Designing a minibinder against the copper chaperone PCu(A)C

The binding site on PCu(A)C, a copper chaperone from Alcanivorax, poses a mixed chemical problem. Greasy methionines lie among histidines and positively charged side chains, with a proline-containing loop and a strand whose backbone offers hydrogen bonds. A binder must cover the nonpolar surface while accommodating the polar groups around it.

Target sequence: MLNHFYKKTCQGAALAAFLCSGIVHADVSISEGWLRAVPPVSPTMAGYLTVTNNGAFSVKIIGASSEVAGHTMLHSMKTLKDGTRKMGHLHHIMLEPGESFSLSPGGDHLMLMKLRRVPQPGESVTVCLMPEEGDEICANLPVLREAPEV

Starting binder sequence: GIVKLYVIINFINKKGEKKKQTFEFEIKEKKSKKILEELIKLLKKEKIDARLIVKRPGKKNIEFKVKPEKLKILSEQQLEYLKILIKMVVEQLQ

Structure prediction before any mutation:
Amino acid sequence: MLNHFYKKTCQGAALAAFLCSGIVHADVSISEGWLRAVPPVSPTMAGYLTVTNNGAFSVKIIGASSEVAGHTMLHSMKTLKDGTRKMGHLHHIMLEPGESFSLSPGGDHLMLMKLRRVPQPGESVTVCLMPEEGDEICANLPVLREAPEV
Amino acid sequence: GIVKLYVIINFINKKGEKKKQTFEFEIKEKKSKKILEELIKLLKKEKIDARLIVKRPGKKNIEFKVKPEKLKILSEQQLEYLKILIKMVVEQLQ
Repeated sequence: MLNHFYKKTCQGAALAAFLCSGIVHADVSISEGWLRAVPPVSPTMAGYLTVTNNGAFSVKIIGASSEVAGHTMLHSMKTLKDGTRKMGHLHHIMLEPGESFSLSPGGDHLMLMKLRRVPQPGESVTVCLMPEEGDEICANLPVLREAPEV
Repeated sequence: GIVKLYVIINFINKKGEKKKQTFEFEIKEKKSKKILEELIKLLKKEKIDARLIVKRPGKKNIEFKVKPEKLKILSEQQLEYLKILIKMVVEQLQ
């Protein structure tokens, strides 16, 4: 299987073979993703994930979406020295080649708002990140009560 | 203009300790009255002891307190949920 695929690609376009075989389609991957469980009547829930740019070009993430939410936002949070949590928008995530960015409890995160239904522990929900250019990057995120163990 | 909103939550943690958590937002001054009204409704419904402060440059602060019968015991997860509800109210009204 791998040999047939490799031979076709490389022999068909010598210079473009590096482009074809070496282009990891600006592959942006989602890992360590989960949604924090909320009561069944909640209008909103938070999500967490790590996004990694495995591609050769910079990627700018400008938004997010999920079919369970009428609106999904990237949010920022900073904890000040006095313990105050300063809330704001995360307008974009800029990823250079090889760079990762984490949305974590206590920091930057996703807000799923206007929930059409409230997914419960044991379910998974599709969440997509929207780059400025190109196709969405999607993953199935489990609904959990607590952060998963690493 | 843009003004600062502080939401100060008083609660008891799982260890029985009295704790305070402050959330800071930047909001449109024109929206501050409606945001305050909706936050007060939320905090009363959830029976949360809270103080709301809108700081306006060159003007006197607008302050409200929500005083339930007693401080609520909140786990870390419940405090995070309350934060998400507060953020939702603020975001939807801007």

In this 94-residue binder, the second strand pairs with the target's backbone at Arg85 and Met87, while the second helix lies across the loop and neighbouring strands. All structures and outcomes here are computed, and none has been confirmed by experiment. Mutations always refer to the binder, and each variant is made from and compared with the working design, the best so far.

The first variant is Tyr81Asn + Ile84Thr, on the helix. Tyr81 rests against target Val38, Pro39 and Ser42, hydrogen bonding to the serine, while Ile84 touches target Thr44, Ala46 and Met111. The pair is predicted to weaken binding greatly. No reliable pose emerges; smaller, polar side chains probably cover this surface poorly, though neither mutation can be blamed alone.

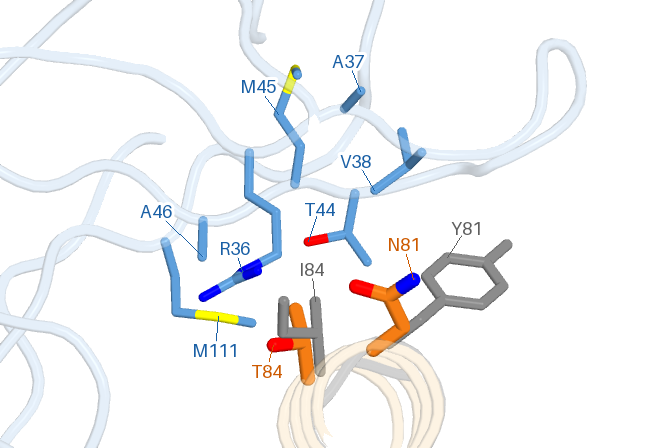
Tyr81Asn + Ile84Thr laid onto the earlier pose, with old side chains gray, new ones orange and target residues, including Val38, Thr44 and Met111, blue. The close-ups each come from a single predicted structure, whose polar contacts are dashed; some don't hold up in repeat predictions, and the text doesn't count them.

Glu24Lys alters a strand residue that forms backbone hydrogen bonds with target Arg85 and Met87 and lies against target Lys86. With this mutation, predicted binding goes down sharply. The binder cannot be placed with confidence, plausibly because the new positive charge is repelled by that basic stretch.

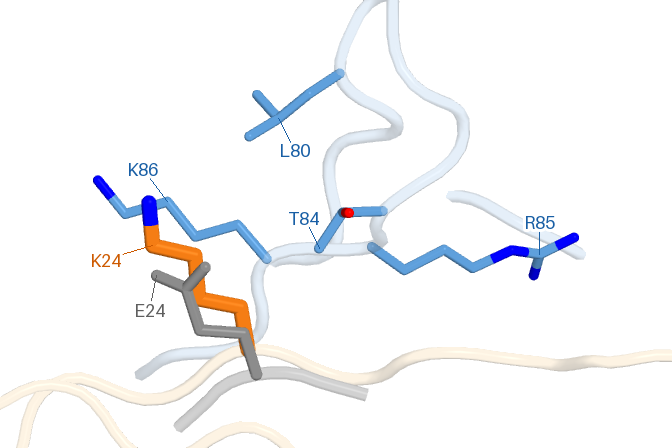
Glu24Lys beside target Thr84, Arg85 and Lys86.

Phe23Asn + Glu24Ile + Tyr81Leu replaces the same glutamate, the tyrosine on the target's loop, and a ring that touches target Arg85 and Met87. Put simply, the modelled binder sticks much less tightly. Its position is uncertain. Losing both aromatic rings may be costly, but the individual effects cannot be separated.

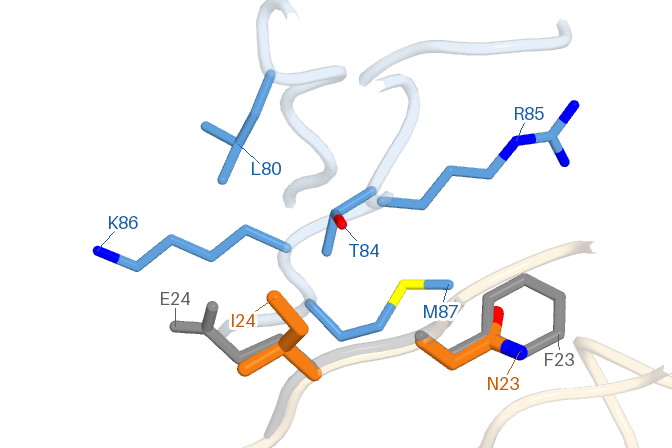
Phe23Asn + Glu24Ile laid onto the earlier pose, near target Arg85, Lys86 and Met87.

Gln21His + Ile84Leu changes a strand glutamine that hydrogen bonds to target Arg85 and the Gly83 backbone, along with the isoleucine over target Thr44 and Ala46. Relative to the working design, this variant is expected to bind far worse. It gives no dependable structure to show which mutation is responsible.

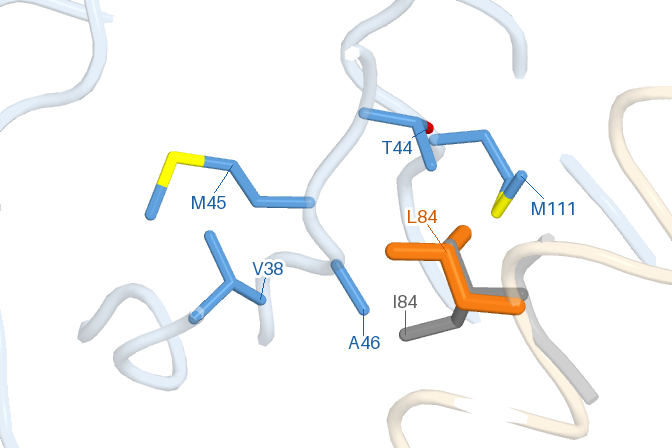
Ile84Leu laid onto the earlier pose, near target Thr44, Ala46 and Met111.

Gln21Asp + Glu24Leu replaces the strand residues that touch target Arg85 and Lys86, respectively. The pair improves predicted binding and becomes the working design. Asp21 forms a salt bridge with target Arg85, Leu24 keeps the backbone pairing, and binder Glu26 gains a salt bridge to target Lys86. These gains seem to outweigh losses that include the links from binder Glu80 to target Arg85 and from binder Tyr81 to target Ser42.

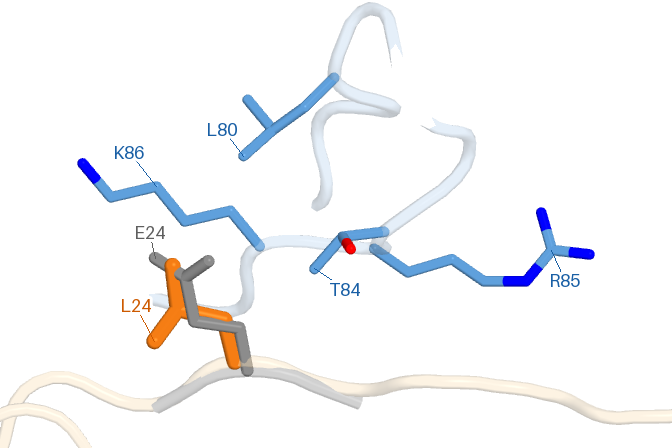
Glu24Leu beside target Leu80, Arg85 and Lys86.

Tyr81Leu + Ile84Tyr moves the aromatic ring along the helix, from the position facing target Val38 and Pro39 to the one facing target Thr44, Met45 and Ala46. Here computed binding goes down steeply. No trustworthy pose results, suggesting that the two positions have different shape requirements.

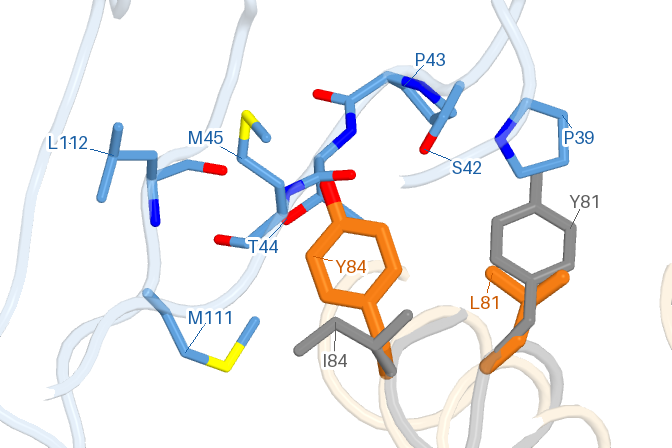
Tyr81Leu + Ile84Tyr laid onto the earlier pose, near target Pro39, Thr44 and Met111.

Leu24Tyr + Glu91Asn changes the leucine beside target Lys86 and a helix glutamate that touches target Met73, His75 and Met113, hydrogen bonding to the histidine. In short, the binder is predicted to hold on much less tightly. With its placement unresolved, either added bulk at 24 or lost charge at 91 could be the cause.

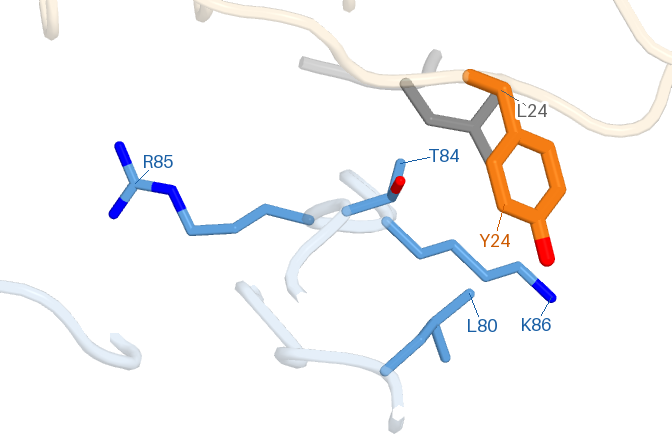
Leu24Tyr beside target Leu80, Thr84 and Lys86.

Leu85Tyr + Glu91Ile + Gln92Trp replaces that glutamate again, plus a leucine on target Pro43 and a glutamine that grazes target Met113 and Lys114. Compared with the working design, the modelled variant binds far worse. Tyr85 and Ile91 keep their predecessors' neighbours, and Trp92 rests on target Lys114. Isoleucine cannot hydrogen bond to target His75, which may contribute, as may the new rings.

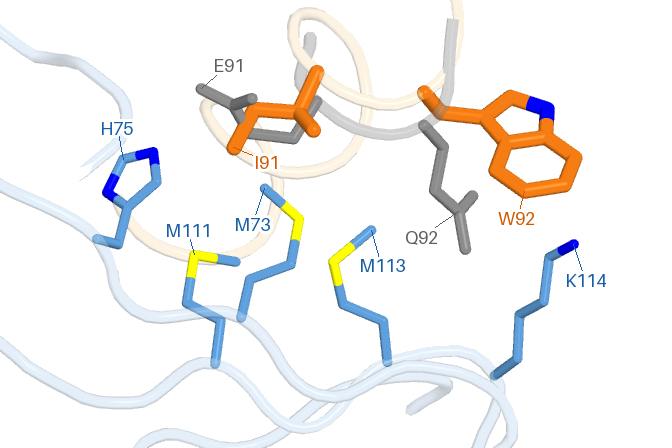
Glu91Ile + Gln92Trp near target Met73, His75, Met113 and Lys114.

Phe23Met + Leu85Val changes the ring against target Arg85 and Met87 and the leucine against target Pro43. The pair greatly weakens predicted binding. Met23 reaches only target Met87, Val85 merely brushes target Thr44, and binder Glu91 loses its hydrogen bond to target His75. Thinner packing on both strand and helix is a likely reason.

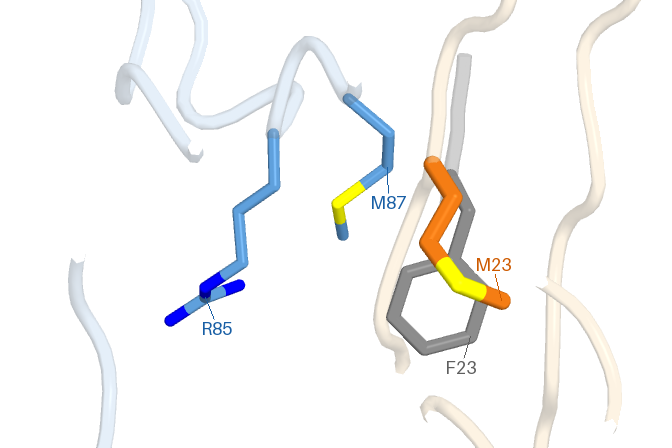
Phe23Met beside target Arg85 and Met87.

Met88Ile alters a helix residue lying on target Pro43 and Thr44. With this change, expected binding falls a long way. The complex has no well-defined arrangement. Isoleucine is shorter and branches next to the backbone, so it may fit poorly where methionine can extend and bend.

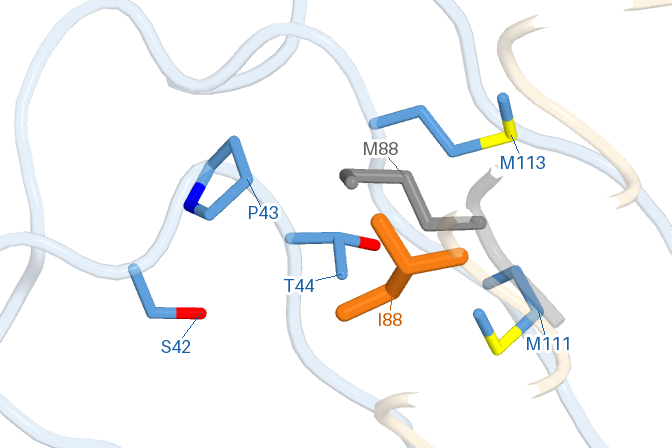
Met88Ile among target Pro43, Thr44, Met111 and Met113.

Thr22Tyr + Ile84Met + Leu85Phe replaces a strand threonine that touches target Thr84 and pairs with the Arg85 backbone, together with the helix residues over target Pro43 through Ala46. Put simply, the binder is expected to stick far less tightly. No convincing pose is found; crowding is possible, but cannot be assigned to one mutation.

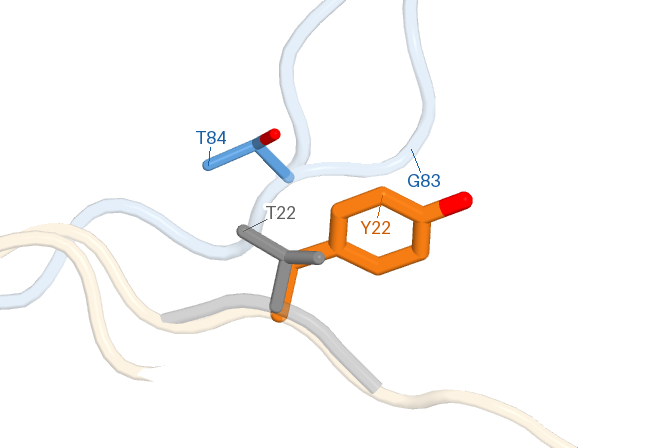
Thr22Tyr laid onto the earlier pose, beside target Gly83 and Thr84.

Phe23Tyr adds a hydroxyl to the ring against target Arg85 and Met87. Relative to the working design, it is predicted to bind better, and it is carried forward. Tyr23 touches the same residues, so the contacts do not explain the gain.

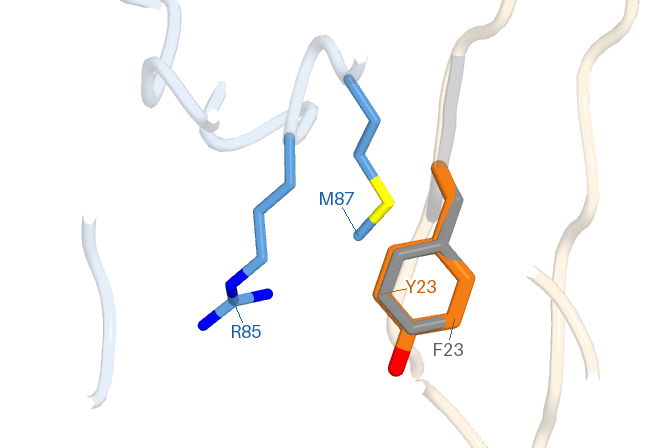
Phe23Tyr beside target Arg85 and Met87.

Tyr81Gln replaces the ring covering target Val38, Pro39 and Ser42. It weakens computed binding severely. Gln81 touches target Val38 and hydrogen bonds to Ser42 but leaves Pro39, and the helix also loses its contact from Ile84 to target Met111 and its hydrogen bond from Glu91 to target His75. A polar contact apparently cannot substitute for the ring's broad face.

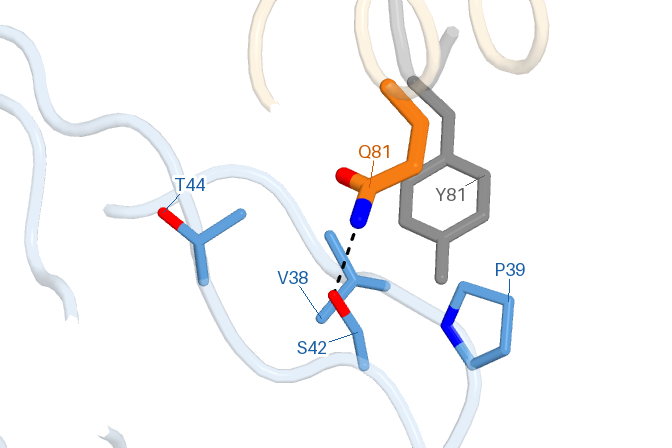
Tyr81Gln beside target Val38, Pro39 and Ser42.

Glu26Ser + Glu91Asp shortens two glutamates: one forms a salt bridge with target Lys86, and the other now hydrogen bonds to target His75 and His89. For this pair, predicted binding goes down. Asp91 retains those hydrogen bonds, whereas Ser26 makes no lasting contact. The missing salt bridge is a reasonable suspect, although the shorter reach at 91 may also matter.

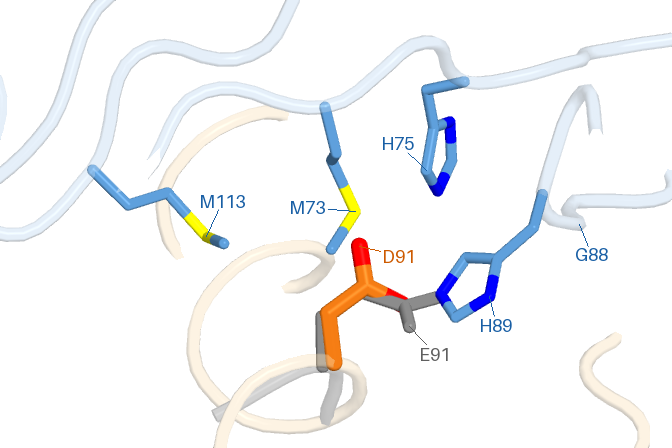
Glu91Asp among target Met73, His75 and His89.

Ile84Leu, now on its own, moves the branch point of the side chain touching target Thr44, Ala46 and Met111. In plain terms, the modelled binder sticks more tightly, and this becomes the working design. Leu84 adds target Met45 to those contacts, and binder Tyr81 regains its hydrogen bond to target Ser42, suggesting a better seated helix. The earlier loss with Gln21His + Ile84Leu therefore probably reflects the histidine or the different surrounding sequence.

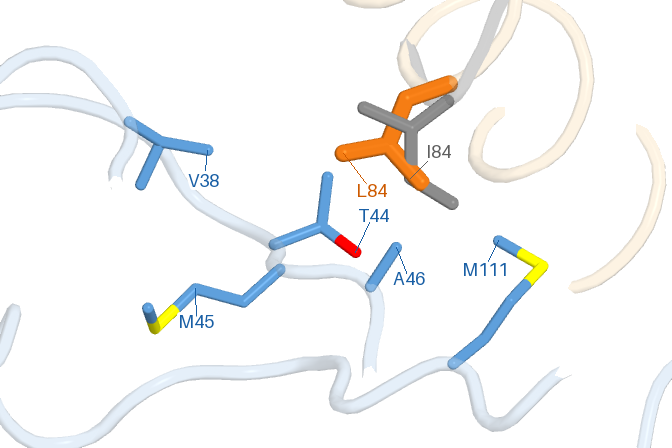
Ile84Leu among target Thr44, Met45, Ala46 and Met111.

Leu84Tyr puts a ring at that same spot, over target Thr44, Met45, Ala46 and Met111. Against the working design, it is expected to bind far worse. Tyr84 retains only target Met111, and binder Tyr81 loses its hold on target Val38 and Pro39 and its bond to Ser42. The ring seems too large and may lever the helix away from the loop.

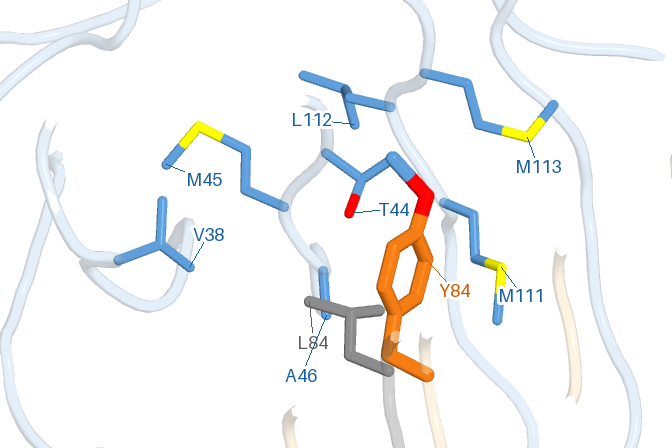
Leu84Tyr near target Val38, Thr44, Ala46 and Met111.

Met88Leu changes the residue now touching target Pro43, Thr44 and Met113. Predicted binding stays about where it was, and the working design keeps methionine. Leu88 preserves these contacts and adds target Met111, while binder Glu91 loses touch with target Met113. The contrast with isoleucine suggests that the position of the branch matters more here than the presence of sulfur.

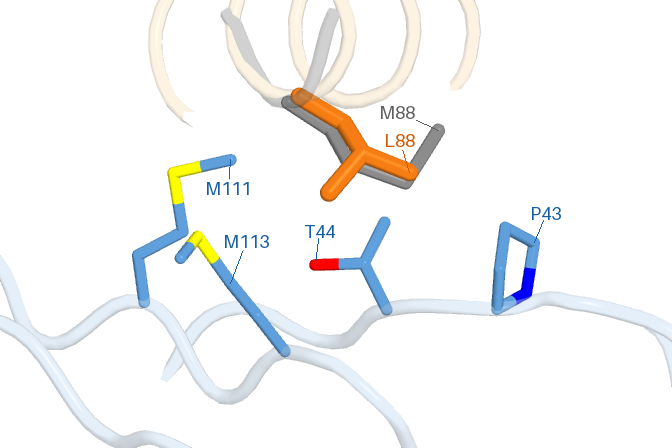
Met88Leu among target Pro43, Thr44, Met111 and Met113.

Asp21Gln + Lys83Trp + Lys87Ala replaces three charged residues. Asp21 forms a salt bridge with target Arg85, Lys83 sits near that arginine's like charge, and Lys87 touches target His75, Met87, His109 and Met111, hydrogen bonding to His109. The combination improves predicted binding and is kept. Gln21 again bonds to the backbone of target Gly83, Trp83 covers target Met77, Met87 and His109, and Ala87 touches target Met87 and Met111. Binder Glu80 also gains a salt bridge to target Arg36 and a hydrogen bond to target Tyr48. Tryptophan plausibly trades repulsion for packing while alanine makes room, but no variant separates their effects.

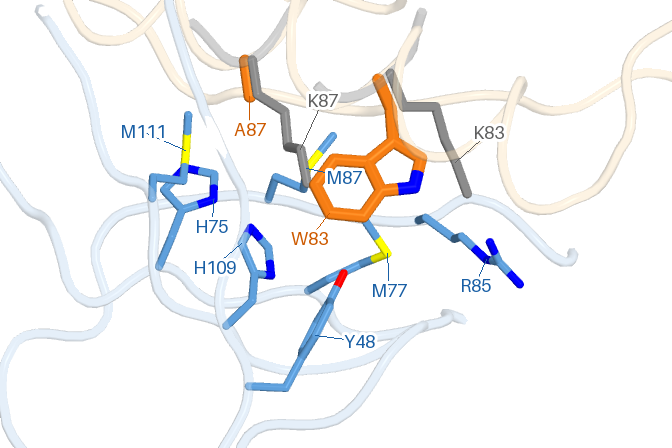
Lys83Trp + Lys87Ala among target Met77, Met87, His109 and Met111.

This last variant is the best overall and is predicted to bind far better than the start. With position 21 back at glutamine, its net mutations are Phe23Tyr + Glu24Leu + Lys83Trp + Ile84Leu + Lys87Ala, and its interface is modelled with confidence.

Final binder sequence: GIVKLYVIINFINKKGEKKKQTYLFEIKEKKSKKILEELIKLLKKEKIDARLIVKRPGKKNIEFKVKPEKLKILSEQQLEYLWLLIAMVVEQLQ

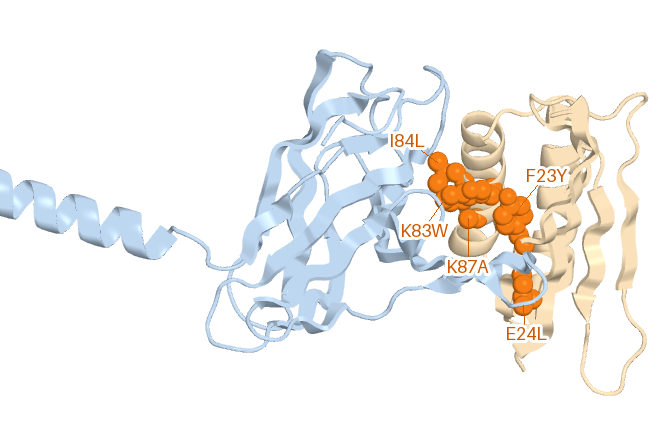
The whole final complex, with the target pale blue, the binder pale orange and side chains that differ from the start as orange spheres.

The predictions favor a binder that pairs a strand with this target and lays a closely fitted helix beside it. On the strand, positions 22 and 24 supply the backbone hydrogen bonds. Position 23 favors an aromatic ring, best as tyrosine, over target Arg85 and Met87. The better designs carry glutamine or aspartate at 21, leucine at 24 and glutamate at 26, facing target Lys86. Lysine at 24, next to the target's positive charges, is strongly disfavored.

On the helix, the predictions favor tyrosine at 81 against the target's loop, leucine at 84, and methionine or leucine at 88. With less certainty, because these positions change only in combinations, they also favor tryptophan at 83 with alanine at 87, leucine at 85, and glutamate at 91 near target His75. They argue against glutamine in place of the ring at 81, a bulky ring at 84 and isoleucine at 88. On this target, the shape of a nonpolar side chain appears to matter as much as its greasiness.